Side-chain substitutions in a nanobody against the toxin YoeB

The target was the toxin YoeB from Clostridia, with this sequence: MKLEYENPSVEKHFNDFNLMNRKIGKDLTRTTKKRHDQLKAAVNFSIYLSTGLGKPHPLYGNLKGCYWISITGNVRLVVEPDAENLDPASLKKCDSVIIKGVMDYHGQKHEWLIP

The starting nanobody, numbered sequentially along its chain, was: QVQLVESGGGLVQAGGSLRLSCAASGNLSKYIVVGWYRQTPGSQRELVATILRKDGKFAGNTNYVDSVKGRFTISGDNAKNTVYLQMSSLKPEDTAVYYCNLESYEDDGFGFYDYWGQGTQVTVSS

This is the structural model for those sequences.
């Protein structure tokens, strides 16, 4: 799929994994890059979901329209399929995804590690 | 907890075939994703193919990168907890160390464990 980025800060880190290493560490960067490459390899978002990679889960509330994808522990890659809605037919046509960032989620607290 | 043993690598001429095996032992969860990755010197590991094992079964949820589509087939043996990569029409560009990866997901959340094999060398001569 075509990968887009929420803002220039997100794009900078995903275009320079040495920079990402310095910000979030080697282990988180390794798996984040793995997810990034897996999203690139999938033809559409429906195919990515069918792989089960990162055990994707839809988000609600202020992140409605987004999915989280496991990196490790409580760390998630947050993505938004560039689609009209999240119905199966729309996701089969979705060939573009927006990388929102990397989030540390524990209990009631959300913390963006990237941007 | 989980150990991965890769086998089946070796030296083969262009146009030839190889079958890689990844045998998983230990306590496997109900939801795992097994993948083959490859790496050349000076490069990062590259995804090749993945297969989903859901509810303890490989059910044909497979995915491939474009460079191997139509040449490589990933499959799983439920009885042996073994994943195969059948490689056909091999090219010199397929020369790499091939790694098996297993992502095992916890039933009560989105945490997971990431396991890697030690790799098996595939060399394709012209």

Every structure and every change in binding described here came from prediction, and none from experiment.

The first variant, I32N+F58Y+E106D, scored level with the starting nanobody, which remained the working design. Binder positions 32 and 58 had no lasting contact with the target before or after. At 106, glutamate and the shorter aspartate both only grazed the target's K55.

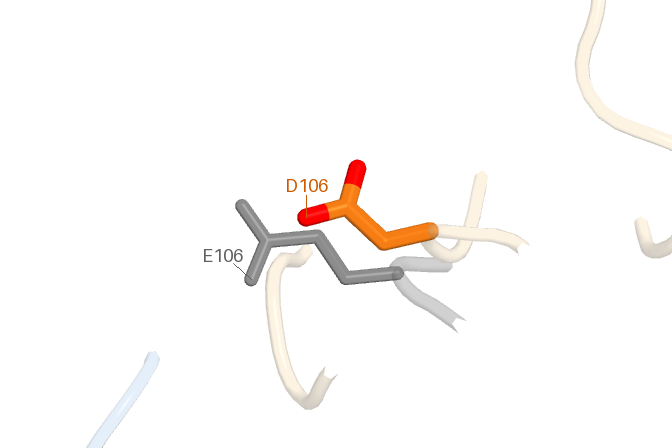
E106D, with the old side chain gray and the new one orange; target residues, blue in close-ups, are too distant to appear here. In every panel, a dashed line is a polar contact in that particular model; only those that persist from model to model count as bonds in the text.

E106G scored above the starting nanobody and became the working design. Glycine gave up the faint contact with the target's K55, while the binder's Y105 gained packing against target S70, and its F112 against target T31. Removing the acidic side chain may have let this loop, CDR3, settle differently, so that the benefit came through its neighbours.

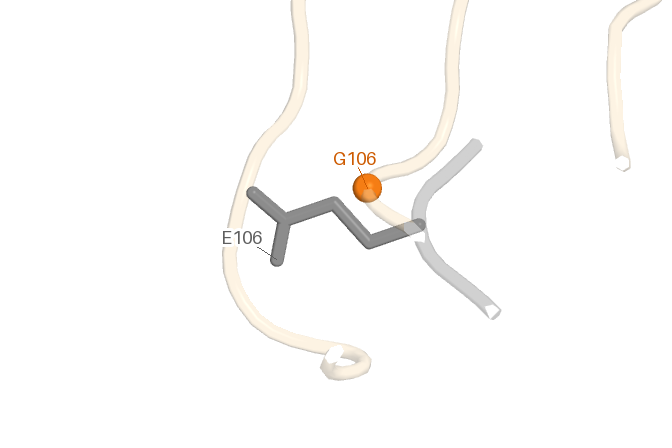
E106G, with no target residue near enough to draw.

F58Y on its own scored about the same as the working design and was not kept. Neither ring made steady contact from this CDR2 position, so the added hydroxyl had no evident partner on the target.

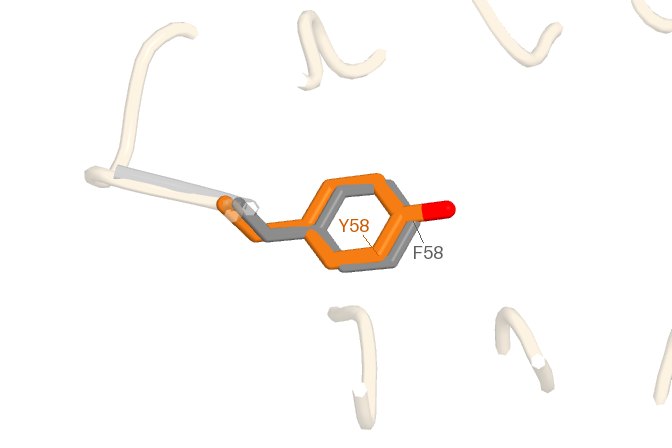
The binder's F58Y substitution, with no target residue in drawing range.

With F110L, the result was again a tie, and phenylalanine stayed. It had brushed the target's N74, and leucine brushed both G73 and N74. The binder's E103 also gained a hydrogen bond to target Q38, without a clear predicted benefit.

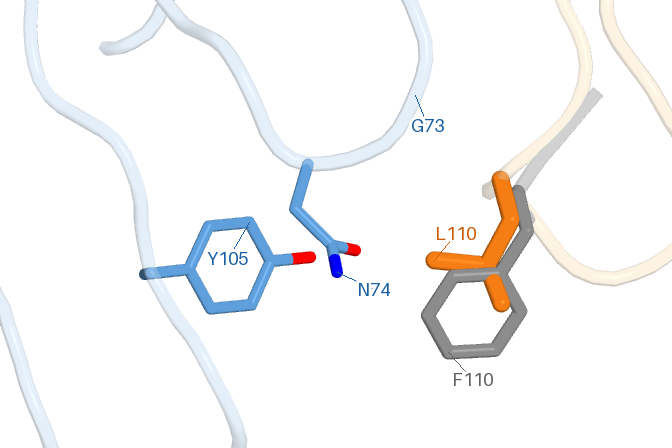
F110L beside the target's G73, N74 and Y105.

V33S scored far below the working design. This CDR1 valine had rested against the target's G52 and L53, and with serine there the nanobody could not be placed reliably on the target. Valine offers a compact hydrophobic surface that suits a leucine neighbour, and the smaller, polar serine probably could not replace it.

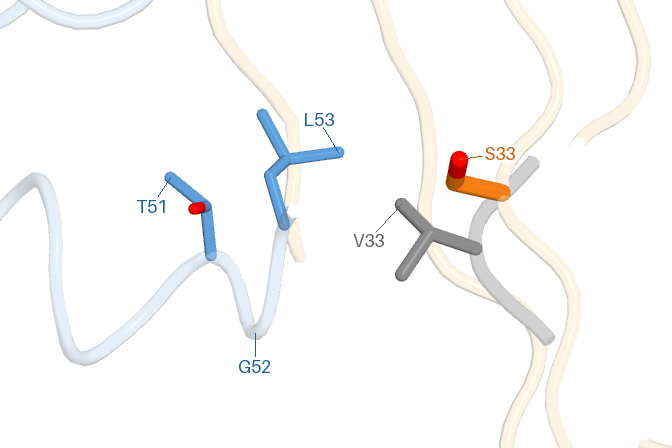
V33S with the target's T51, G52 and L53.

G109S scored below the working design and was also dropped. Glycine had lightly touched the target's R76, whereas serine held no steady contact, and the binder's L52 lost its packing against target G52. Glycine allows backbone shapes that other residues resist, so serine may have disturbed the loop, though these small contact changes did not settle the cause.

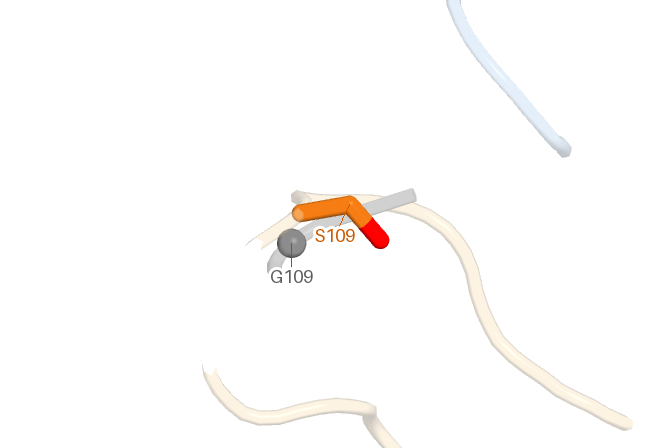
G109S, with no target residue close enough to show.

Y31P+F58Y+Y105T scored above the working design and replaced it. The binder's Y31 had hydrogen-bonded to the backbone of target G52 and lain against K55, while proline made no lasting contact. The binder's Y105 had hydrogen-bonded to the target's R35 and G54 backbone and packed against G54, K55 and S70. Threonine instead bonded to the backbone of target T51 and nestled against G52 and L53, a plausible fit for a short side chain bearing both a hydroxyl and a methyl group.

The whole nanobody shifted as well. Its framework Y37 gained packing against target K34, and its Q44 against target F17 and K33. Meanwhile its V33 and L52 no longer packed against target G52, and its N63 lost a hydrogen bond to target S50. Since F58Y alone had been neutral, the other two substitutions were the likelier causes, but their effects could not be separated.

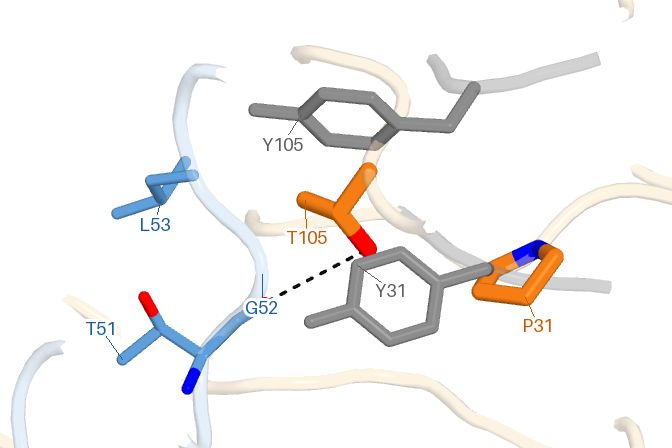
Y105T and Y31P near the target's T51, G52 and L53, with the old binder laid onto the new pose.

G106D+D107S+D114Y scored far below the new working design. The binder's G106 and D107 had only skimmed the target around K55, but its D114 had formed a salt bridge with target K34. No trustworthy bound arrangement emerged for the variant. Losing that charge pair was a reasonable suspect, although three simultaneous substitutions left the blame uncertain.

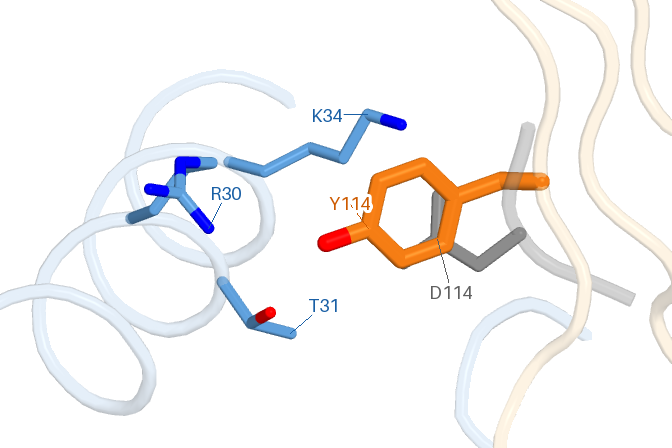
D114Y with the target's R30, T31 and K34.

G111D scored on a par with the working design and was left behind. Neither glycine nor aspartate engaged the target steadily, so the extra negative charge apparently found nothing to pair with.

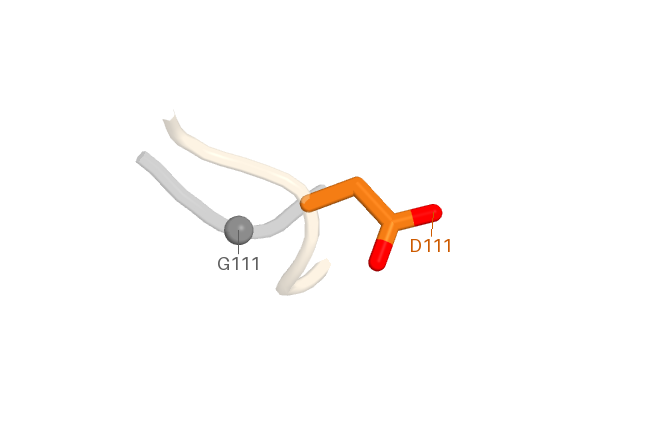
The binder's G111D substitution, with no target residue near enough to include.

The pair V33F+D114H scored far below the working design and gave no dependable model of the complex. The binder's V33 had packed against target L53, and its D114 had paired with target K34. Phenylalanine may have been too bulky for the valine's place, and histidine cannot supply a negative charge. Either substitution, or both, could have been responsible.

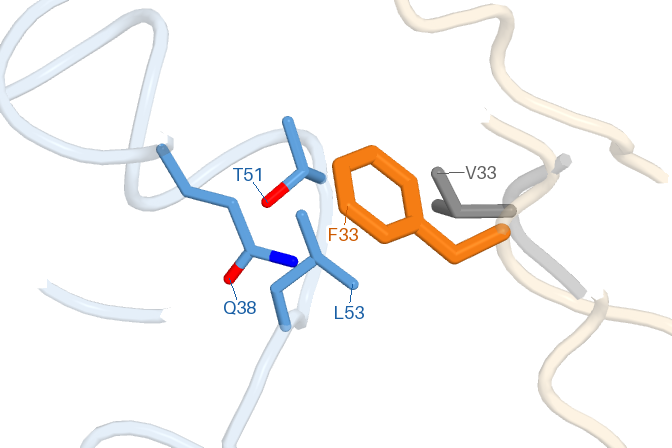
V33F near the target's Q38, T51 and L53, with the variant laid onto the earlier design's pose.

N101Y+T105Y also scored far below the working design, with its placement on the target left uncertain. It removed the binder's N101, which had hydrogen-bonded to target K34, and the threonine that had fitted along target T51 to L53. Tyrosine had been accommodated at 105 before, which cast some suspicion on N101Y. That was before the nanobody shifted, however, so either large ring might have caused crowding.

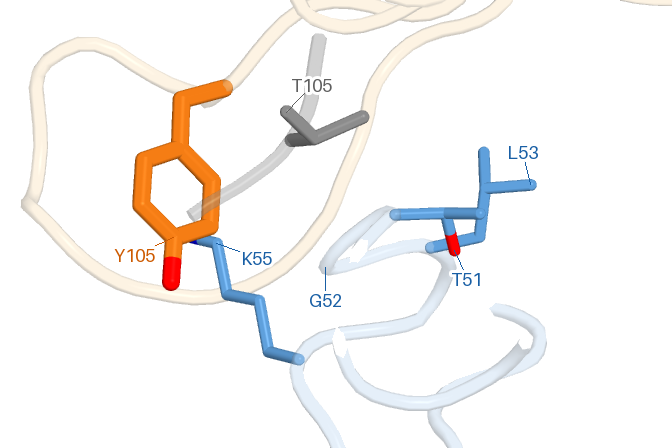
T105Y near the target's T51, G52, L53 and K55, with the variant overlaid on the earlier design's pose.

E103S scored below the working design. Glutamate had formed salt bridges with both K34 and R35 of the target and leaned against L53. Serine only grazed target Q38 and L53, and the nanobody adopted a different pose. The position seemed to need the reach and charge that let one carboxylate serve two basic neighbours on a target helix.

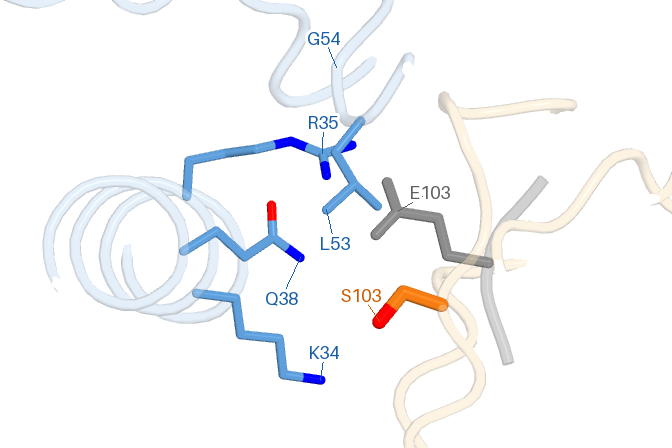
E103S among the target's K34, R35, Q38, L53 and G54.

For G106Y+D107E, the score was essentially unchanged, and so the working design stood. Tyrosine lost glycine's slight contacts with the target's G52 and K55, while glutamate brushed K55 just as aspartate had. The binder's E103 gained a hydrogen bond to target Q38, and its Q44 lost packing against target F17. Both loop positions appeared to have room for larger side chains.

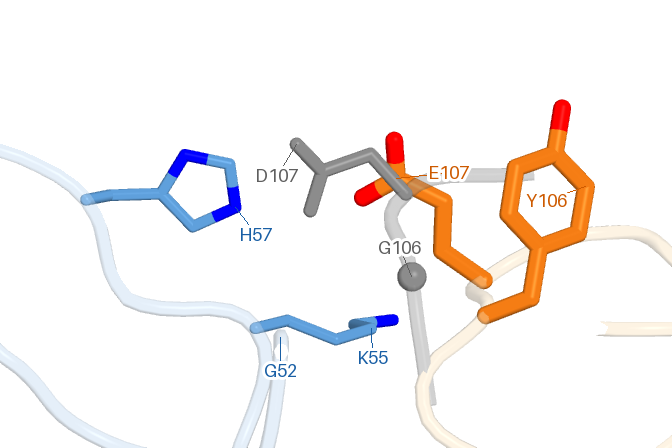
D107E and G106Y with the target's G52, K55 and H57.

I32Y+F112W scored above the working design, and both substitutions were carried forward. Binder position 32 still had no steady contact. Phenylalanine at 112 had packed against the target's K55, whereas tryptophan only skimmed R35. The new contacts lay elsewhere, with the binder's N63 against target A42 and its E103 hydrogen-bonded to target Q38. The benefit may therefore have been indirect, but that same hydrogen bond had appeared in variants that merely tied, and neither substitution could be credited alone.

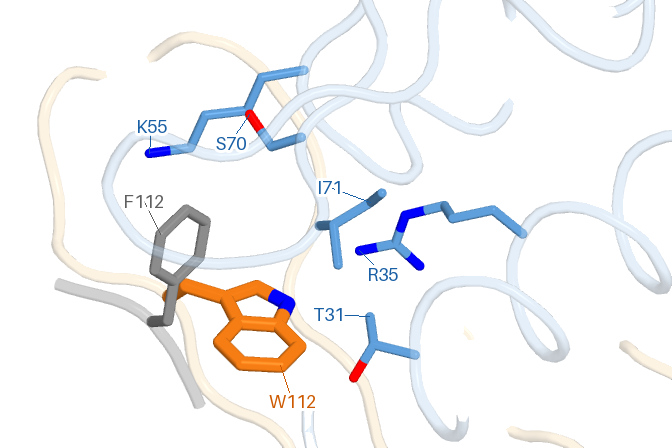
F112W with the target's T31, R35, K55, S70 and I71.

L52A+N101G+E103R scored far below this working design and yielded no convincing complex. The binder's L52 had made only glancing contact with target S50 and T51. Its N101 and E103, however, had both held target K34, and E103 had also engaged target R35, Q38 and L53. Glycine removed a hydrogen-bonding side chain, and arginine put a positive charge where two others would face it. Repulsion was a likely contributor, though it was not tested separately.

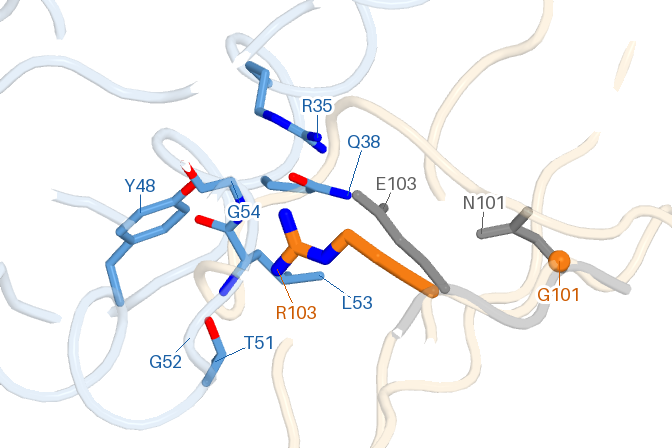
E103R and N101G near the target's R35, Q38, Y48 and T51 to G54, with the variant laid onto the earlier design's pose.

D114F, alone, scored far below the working design. Aspartate had made a salt bridge with the target's K34, and with an uncharged ring in its place no reliable binding position was found. This suggested that replacing D114 could have sufficed to sink the earlier tyrosine and histidine combinations. All three replacements were rings, so added bulk may have mattered alongside lost charge.

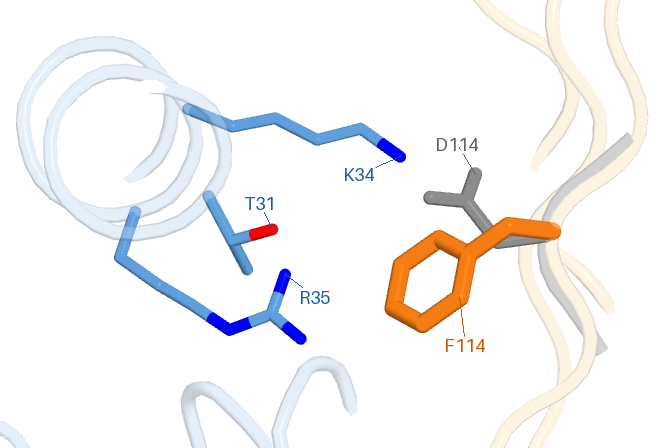
D114F near the target's T31, K34 and R35, with the variant overlaid on the earlier design's pose.

The best design overall carried Y31P+I32Y+F58Y+Y105T+E106G+F112W. It scored far above the starting nanobody, and its interface was predicted with confidence. Its sequence was: QVQLVESGGGLVQAGGSLRLSCAASGNLSKPYVVGWYRQTPGSQRELVATILRKDGKYAGNTNYVDSVKGRFTISGDNAKNTVYLQMSSLKPEDTAVYYCNLESTGDDGFGWYDYWGQGTQVTVSS

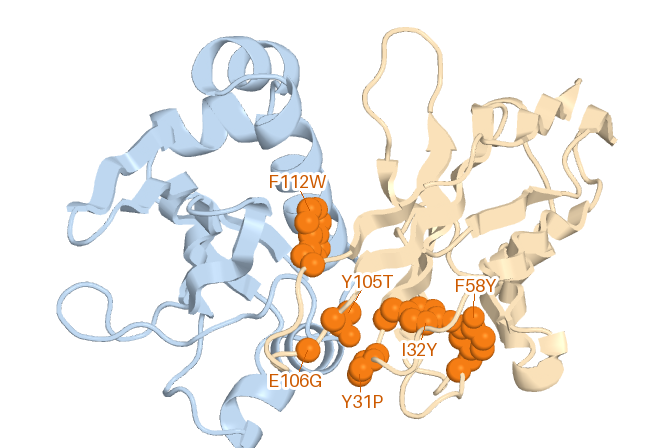
The whole final complex, with the target pale blue, the binder pale orange and side chains that differ from the start as orange spheres.

So what did this target want from a binder? Above all, the predictions favored acidic and polar side chains facing its basic helix. The binder's E103 bridged target K34 and R35 and hydrogen-bonded to Q38, while its D114 and N101 also converged on target K34. Along the target's T51 to L53, they favored compact residues: a hydrophobic valine at binder position 33 and, in company with P31, a threonine at 105 that could bond to the target backbone.

The framework supplied much of the remaining modelled interface, although no substitution tested it. The binder's Y37 met target K34 and Q38, its Q44 met F17 and K33, and its R45 and L47 backbones bonded to K33 and D37. Its N61 bonded to target S50, and its N63 lay against A41 and A42.

Binder positions 58, 107, 110 and 111 tolerated at least some change, and improvements came with substitutions around the edges of the charged core. The predictions argued against removing or reversing the charges at 103 and 114 and against serine at 33 or 109. Less certainly, because those substitutions came in combinations, they also argued against a bulky ring at 33 or the loss of asparagine at 101.